# Tuning a nanobody against a MerR-type helix-turn-helix protein

The target, an HTH merR-type domain-containing protein from Bacteroidales: MEKLYYSIREAADMLGEQVSLVRFWSNSFPKLLKPSRNGRGDRIYTASDIEVLRQIHYLVKGKGMTLEGAGRELSSRRSEVEARVRVLSSLKAIRAQLVEIKNSL

The starting nanobody: QVQLQESGGGLVQAGGSLRLSCAASGRISDLAAVGWFRQAPGKEREFVATVWLRFGYTVYADFVKGRFTLSRDNAKNMVYLQMNSLKPEDTAVYYCGAATRIGNAKKADRYDYWGQGTQVTVSS

Folding the sequences together gives this model.
Amino acid sequence: MEKLYYSIREAADMLGEQVSLVRFWSNSFPKLLKPSRNGRGDRIYTASDIEVLRQIHYLVKGKGMTLEGAGRELSSRRSEVEARVRVLSSLKAIRAQLVEIKNSL
Amino acid sequence: QVQLQESGGGLVQAGGSLRLSCAASGRISDLAAVGWFRQAPGKEREFVATVWLRFGYTVYADFVKGRFTLSRDNAKNMVYLQMNSLKPEDTAVYYCGAATRIGNAKKADRYDYWGQGTQVTVSS
Repeated sequence: MEKLYYSIREAADMLGEQVSLVRFWSNSFPKLLKPSRNGRGDRIYTASDIEVLRQIHYLVKGKGMTLEGAGRELSSRRSEVEARVRVLSSLKAIRAQLVEIKNSL
Repeated sequence: QVQLQESGGGLVQAGGSLRLSCAASGRISDLAAVGWFRQAPGKEREFVATVWLRFGYTVYADFVKGRFTLSRDNAKNMVYLQMNSLKPEDTAVYYCGAATRIGNAKKADRYDYWGQGTQVTVSS
């Protein structure tokens, strides 16, 4: 069964970062990151939300951009973002196939 | 359960390279992450690198500084650690670990399964 939602803690752990940074980025990019909230009011992140967080992480931490610069870059590179989403979808399909193989063992 | 088997260790001169392999078998459908730790004599297990299987994201220890690259072959259920620019301080037993839940990748107690380890020795 594919996990649909991730907690802020899980998102931070997958990036190797602190929860406070993920919260800060979620607040800083309201047009790019719109995580839902569960019944307790906790932020929950979809796979798409986590991919946006990863892109921010790459631009800010990897390439040294300011938050504003990263926001503009992501907004102007929607086709590259869509390409990365297609790659992630392919990886999900591969994972699903691996799960099927694992379940047959 | 899950079985992990490391290979690829050995003796190498400083500046050299090795590629470690971790083969996973058993009930691997429940795994969230596979990663590498190392342990030198008299020290605690130290985090090296981990990949989150669902998205392919990797987390590296700070000391790696681009010298090591973690990759995988999903068809063979293999995870590889390419180690370049090796230093004598990289000498350790390297362990493959697997976690069933998302958590802090850098903490060894988050890993549910371990391999037997493979020795890496880097001579000066």

The site combines helical target residues (E10, D13, M14, L15, A47, I50, E51, R54) with loop residues (E2, K3, Y6, G16). Numbering is sequential along each chain, not an antibody scheme. Target residues are always labelled as such, and all others belong to the nanobody.

In the starting design, CDR2 supplies most of the interface. W52 lies against target D13 and M14 and hydrogen-bonds to the backbone of the former. F55 rests on target Y6, M14 and A47, Y57 spans target I50, E51 and R54, and V59 meets target G16. From CDR3, I102 covers target Y6, E10 and M14.

Every structure and binding effect here is a computed estimate, not a measurement. Each variant is built on, and compared with, the best design so far, called the parent sequence.

## 1. G103N

Would the G103N variant outcompete the parent sequence for the target?

Result: No, it is predicted to lose by a wide margin. G103 in CDR3 only grazes target D13, yet with asparagine there, no reliable binding pose emerges. This spot may have little room, or may need a backbone shape that suits asparagine poorly.

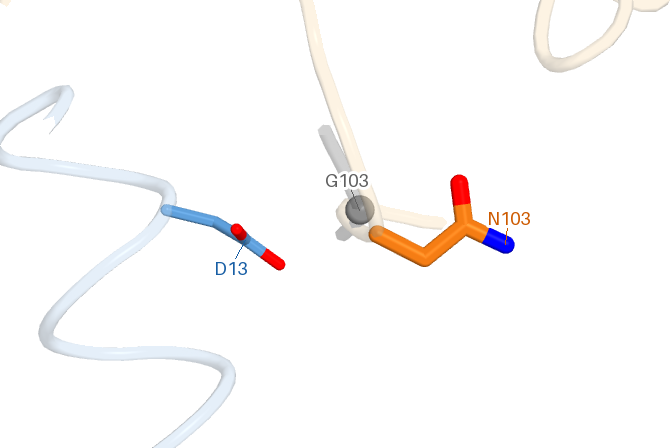
G103N laid onto the parent's pose near target D13, with the old residue gray, the new one orange and target residues blue. Each close-up shows one of several predicted models, with close polar atoms joined by dashes; only those that persist from model to model count as bonds in the text.

## 2. I28T, G103N

Should I28T with G103N be considered a gain-of-binding variant?

Result: No, it loses much of its predicted binding. I28 in CDR1 has no lasting target contact, and the pose is again uncertain. G103N does this alone, so we learn only that T28 does not rescue it.

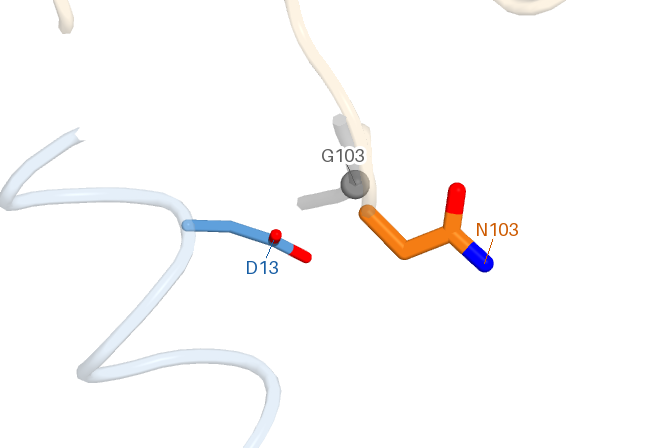
G103N laid onto the parent's pose beside target D13.

## 3. R54V, G103V

Would you expect R54V and G103V to help this binder engage the target?

Result: No, they are expected to hinder it severely. R54 in CDR2 brushes target K3 and Y6. Valine removes its reach and charge, while a second valine puts a branched side chain near target D13. Either could explain the lack of a dependable pose.

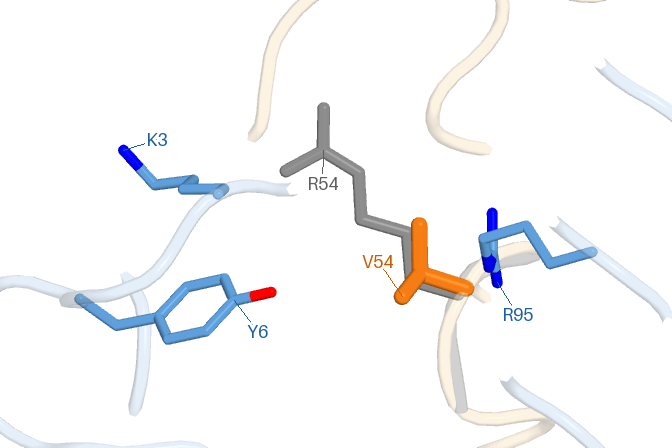
R54V laid onto the parent's pose, with target K3, Y6 and R95.

## 4. W52H, R54V, F55V, Y57K

Would a variant with W52H, R54V, F55V and Y57K outcompete the parent sequence?

Result: No, it is predicted to fall far behind, with no convincing pose. All three aromatic contact residues in CDR2 are replaced, probably stripping cover from target M14, A47 and I50. The blame cannot be divided among the mutations.

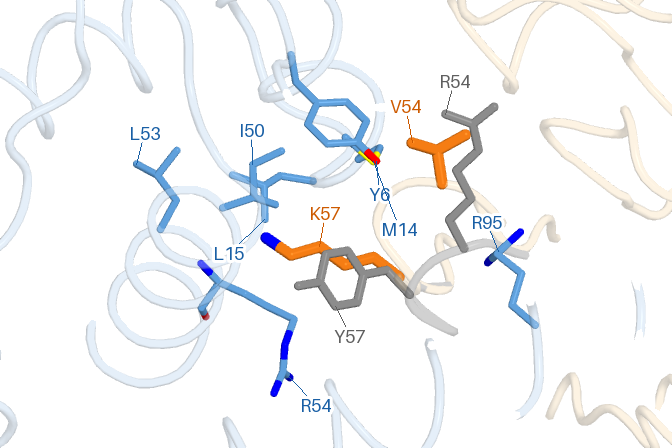
R54V and Y57K laid onto the parent's pose, with target residues including Y6, M14, I50 and R54.

## 5. L31P, G103W, N104I

Does combining L31P, G103W and N104I give a gain-of-binding variant?

Result: No, the computed loss is large. L31 in CDR1 makes no regular contact, while G103 and N104 skim target D13. The variant finds no clear pose, perhaps because greasy bulk suits that acidic neighbor poorly, or because proline distorts CDR1.

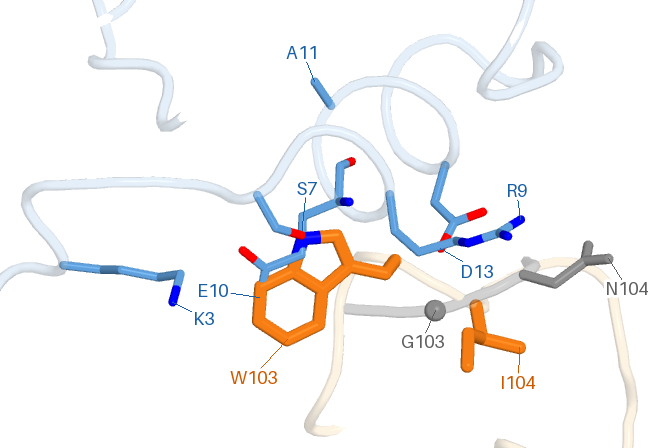
G103W and N104I laid onto the parent's pose, with target residues including R9, E10 and D13.

## 6. I28Y, S29Y, R54E, Y57G

Would you expect I28Y, S29Y, R54E and Y57G to aid engagement?

Result: No, they should hinder it badly, and the prediction yields no trustworthy pose. The new tyrosines replace CDR1 residues that lack stable contacts. Likelier culprits are the charge reversal near target K3 and the loss of Y57, which leans on target I50 and R54 and hydrogen-bonds to target E51.

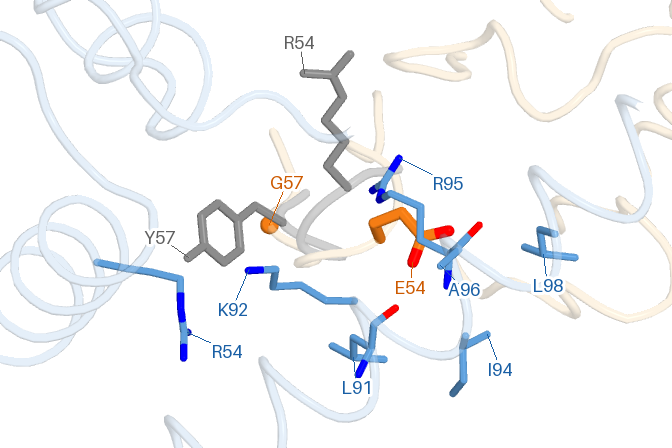
R54E and Y57G laid onto the parent's pose, with target residues including R54, L91 and R95.

## 7. Y57W, G103S

Would the Y57W, G103S variant outcompete the parent sequence?

Result: Yes, it is predicted to win, and becomes the parent sequence. W57 gives up tyrosine's hydrogen bond but lies across target M14, L15, I50, E51 and R54. The pose shifts, bringing F55 onto target I50 and taking V59 off target G16. S103, like glycine, only grazes target D13. Broader nonpolar coverage by tryptophan is the likely benefit, though the mutations are not tested separately.

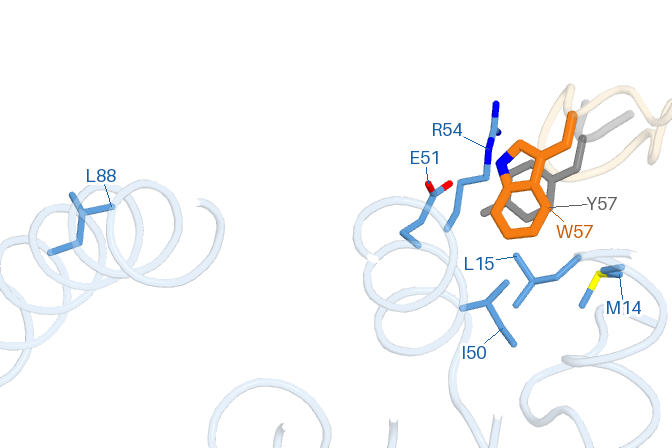
Y57W with target residues including M14, L15, I50, E51 and R54.

## 8. S103P

Should S103P be considered a gain-of-binding variant?

Result: No, modelled binding drops sharply and no reliable pose remains. Serine's contact with target D13 is marginal, so the cause may be loop shape: proline restricts the backbone and removes its amide hydrogen.

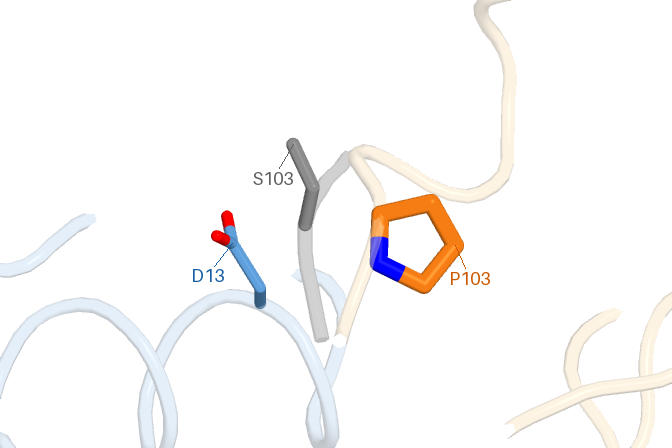
S103P laid onto the parent's pose near target D13.

## 9. V34M, R54K, A99L, A108P

Would you expect V34M, R54K, A99L and A108P to help the binder engage?

Result: Yes, they are expected to help, and all four carry forward. K54 keeps the hydrogen bonds that R54 makes in this parent, to target Y6 and the backbone of target K3. Positions 34 (CDR1), 99 and 108 (CDR3) have no persistent contact before or after.

Elsewhere, W57 gains a hydrogen bond to target E51, K106 gains one to the target G16 backbone, and V59 returns to target G16, while F55 leaves target I50. The loops may be better arranged, but no single mutation can claim credit.

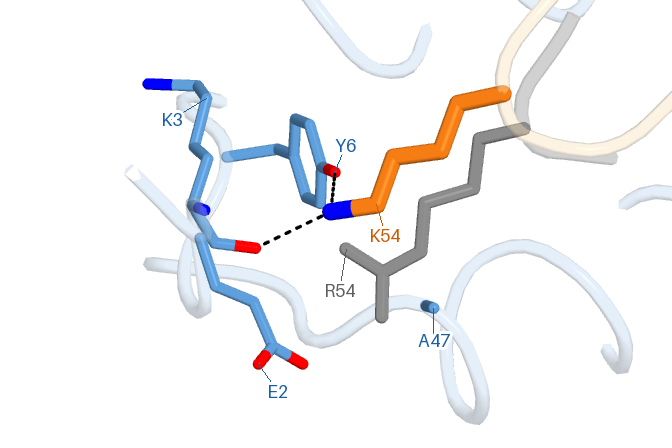
R54K with target E2, K3, Y6 and A47.

## 10. V59Y, N104V

Would V59Y with N104V outcompete the parent sequence?

Result: No, it is predicted to lose heavily, without a credible pose. V59 fits against target G16, where tyrosine may be too big. N104 hydrogen-bonds to target D13 through its own backbone, an arrangement that branched valine could disturb.

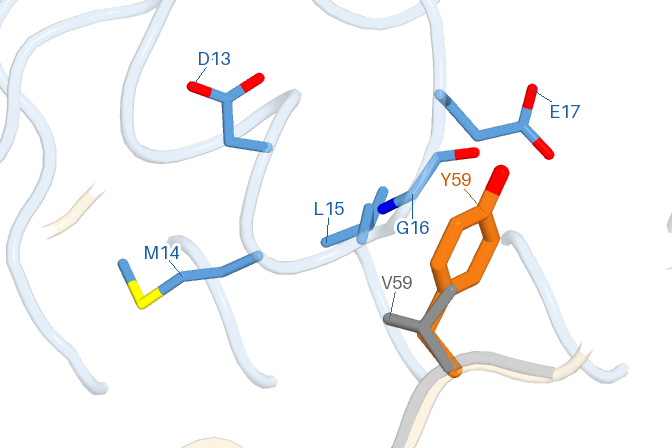
V59Y laid onto the parent's pose, with target D13 through E17.

## 11. I28T

Is I28T on its own a gain-of-binding variant?

Result: Yes, it gains predicted binding and joins the parent sequence. Neither isoleucine nor threonine at this CDR1 position holds a target contact, so the contacts do not explain the gain.

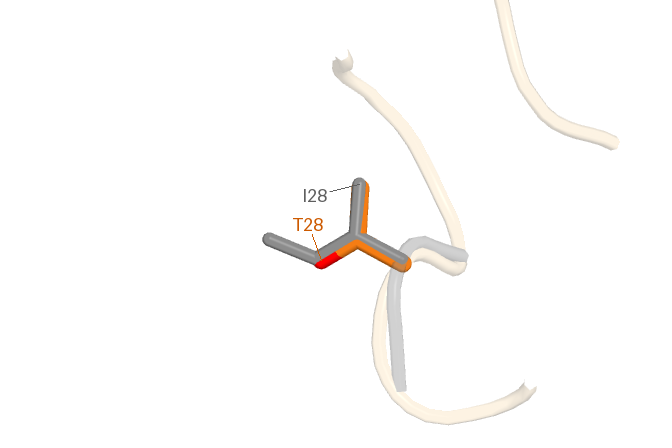
I28T, with no target residue close enough to draw.

## 12. W57L, S103K, K106E

Would you expect W57L, S103K and K106E to improve engagement?

Result: No, they are expected to impair it greatly, leaving the pose unresolved. Leucine cannot match tryptophan's spread over target M14, A47, I50 and R54, or its hydrogen bond to target E51. Position 103 also grows, and the lysine that holds target G16 is gone. Any of these could contribute.

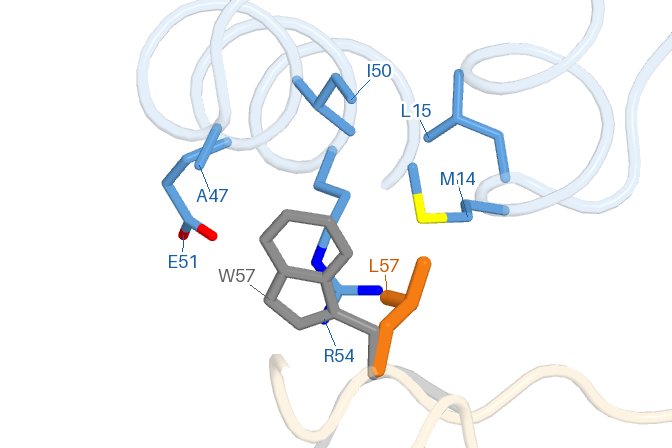
W57L laid onto the parent's pose, with target M14, L15, A47, I50, E51 and R54.

## 13. K106E

Would K106E alone outcompete the parent sequence?

Result: No, its predicted binding is far weaker. K106 in CDR3 rests on target G16 and hydrogen-bonds to its backbone, whereas E106 keeps no contact. W57 also loses its bond to target E51, although F55 picks up target M14. Lysine can donate a hydrogen bond to a backbone carbonyl and glutamate cannot, which probably matters here.

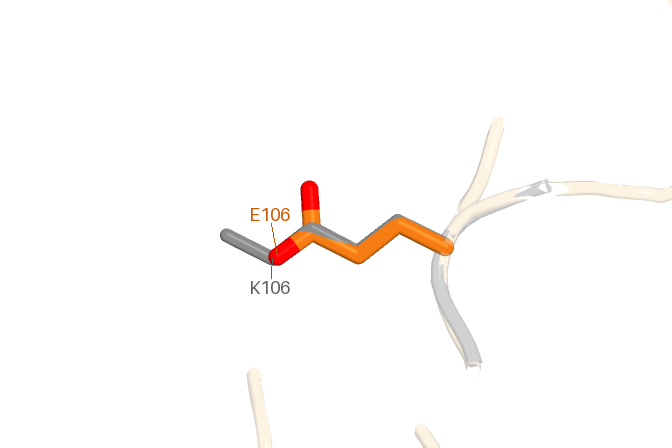
K106E, with the old binder laid onto the new pose and no target residue close enough to draw.

## 14. W57Y, N104S, K106R

Should W57Y, N104S and K106R together count as a gain of binding?

Result: No, they bring a large predicted loss. Of tryptophan's partners, Y57 retains only target R54. R106 keeps the hydrogen bond to target G16 but not the packing, and S104, like asparagine in this parent, just skims target D13. W52 gains contact with target D13 and F55 with target M14, apparently too little to compensate.

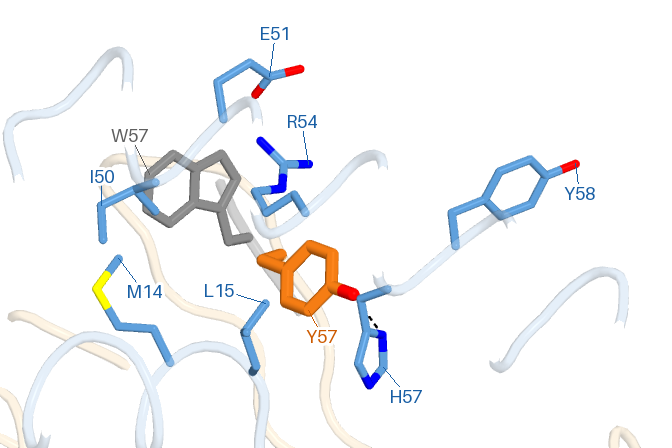
W57Y with target residues including M14, I50, E51 and R54.

## 15. W57F, I102N, S103R

Would you expect W57F, I102N and S103R to help the binder engage?

Result: No, they should hinder it strongly, and no firm pose is predicted. Phenylalanine cannot hydrogen-bond to target E51, asparagine puts a polar group where I102 covers target Y6, E10 and M14, and arginine may crowd position 103. Their effects cannot be separated.

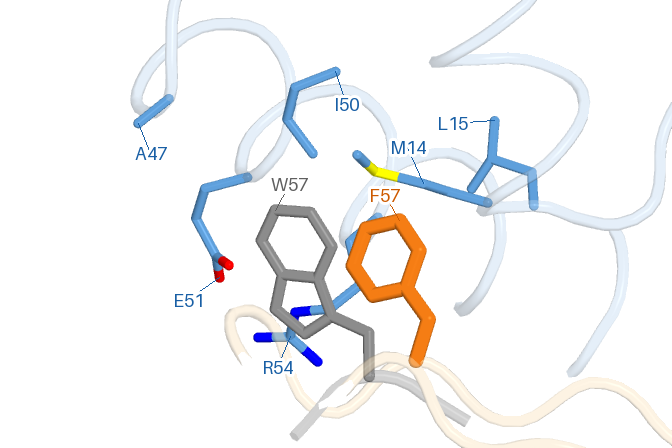
W57F laid onto the parent's pose, with target M14, L15, A47, I50, E51 and R54.

## 16. W52Y

Would the W52Y variant outcompete the parent sequence?

Result: No, it is predicted to trail far behind. In this parent, W52 sits on target M14 and hydrogen-bonds to its backbone. Y52 bonds to the target D13 backbone instead and touches both residues. N104 gains a backbone bond to target D13 and F55 reaches target M14, but K106 lets go of target G16, and W57's bond to target E51 becomes simple packing. Tryptophan seems to position the rest of the interface better.

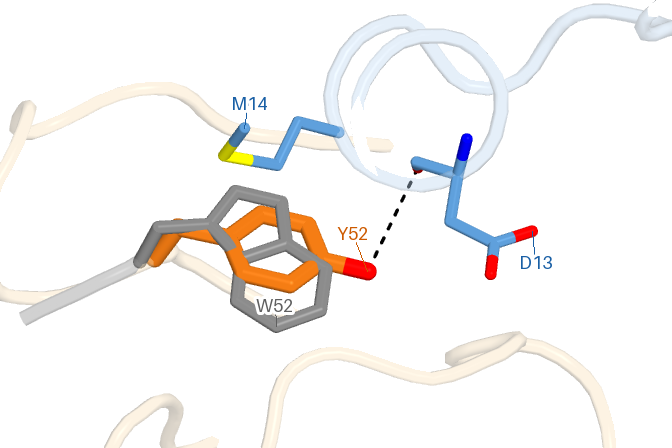
W52Y with target D13 and M14.

## 17. M34V, K54R, W57Y, S103G

Is the combination of M34V, K54R, W57Y and S103G a gain-of-binding variant?

Result: No, it loses predicted binding. All four restore starting residues. In this parent, K54 forms a salt bridge with target E2, which R54 trades for a hydrogen bond to target Y6. Y57 keeps most of tryptophan's contacts but misses target A47. F55 gains target M14, and contacts at 34 and 103 are unchanged. The lost salt bridge and smaller ring are plausible causes.

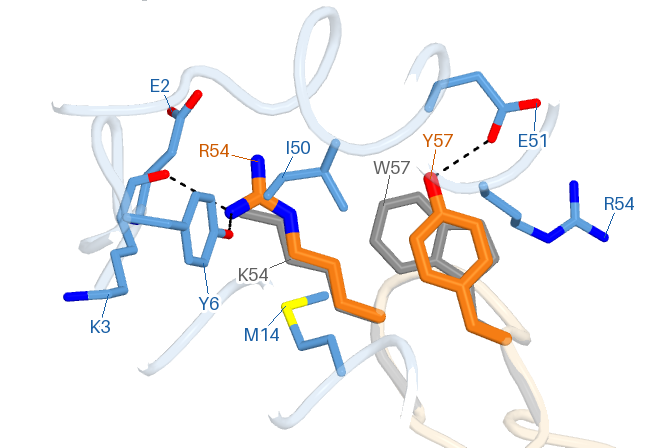
W57Y and K54R, with the old binder laid onto the new pose and target residues including E2, Y6, I50 and E51.

## 18. F55Y, R101K, A105P

Would you expect F55Y, R101K and A105P to help the binder engage?

Result: Yes, they are expected to help, and all three are kept. Y55 preserves phenylalanine's packing on target Y6 and A47, adds target M14, and hydrogen-bonds to target Y6. In CDR3, P105 meets target D13 where alanine made no lasting contact, while position 101 remains uninvolved. V59 also reaches target L15, and the N104 backbone bonds to target D13. The new hydroxyl and a stiffer loop could both contribute.

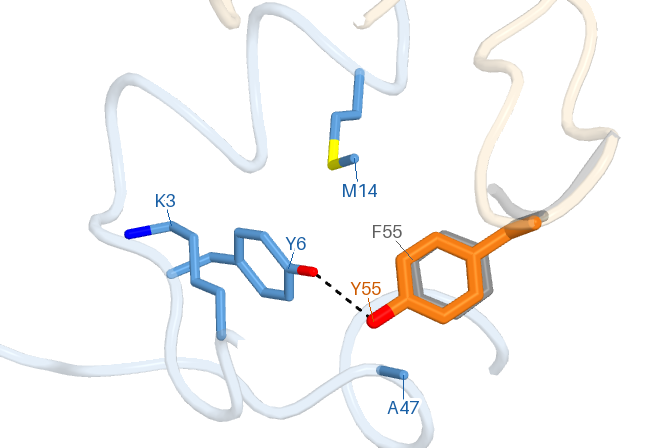
F55Y with target K3, Y6, M14 and A47.

## What this target wants

Variant 18 is the best design overall, with a confidently modelled interface and far better predicted binding than the start. It carries I28T, V34M, R54K, F55Y, Y57W, A99L, R101K, G103S, A105P and A108P.

Its sequence: QVQLQESGGGLVQAGGSLRLSCAASGRTSDLAAMGWFRQAPGKEREFVATVWLKYGWTVYADFVKGRFTLSRDNAKNMVYLQMNSLKPEDTAVYYCGALTKISNPKKPDRYDYWGQGTQVTVSS

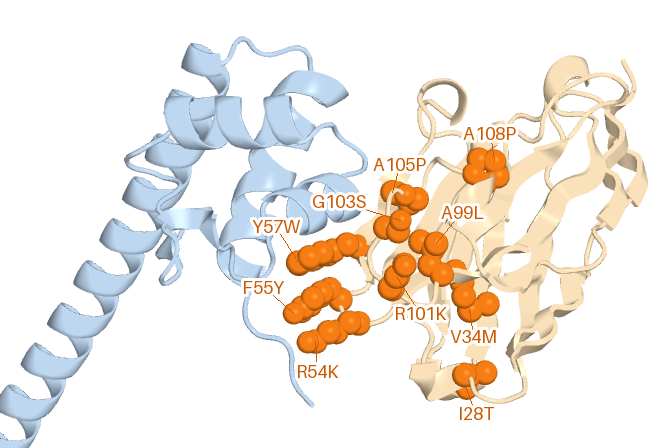
The final complex, with the target pale blue, the binder pale orange and the side chains that differ from the start as orange spheres.

The predictions favor an aromatic CDR2 gathered around target M14. That means tryptophan at 52 for the backbone hydrogen bond, tyrosine at 55 toward target Y6 and A47, and tryptophan at 57 across target I50, E51 and R54. Nearby, the favored designs keep a basic residue at 54 to reach the target K3 backbone and a compact valine at 59 against target L15 and G16.

In CDR3, they have nonpolar I102 over target Y6, E10 and M14, a small serine at 103, N104 and P105 beside target D13, and K106 donating a hydrogen bond to target G16.

The clearest things to avoid, each a large predicted loss on its own, are W52Y, K106E, and asparagine or proline at 103. Smaller side chains at 57 and bulky ones at 103 also look unfavorable, though that evidence comes only from combined mutations.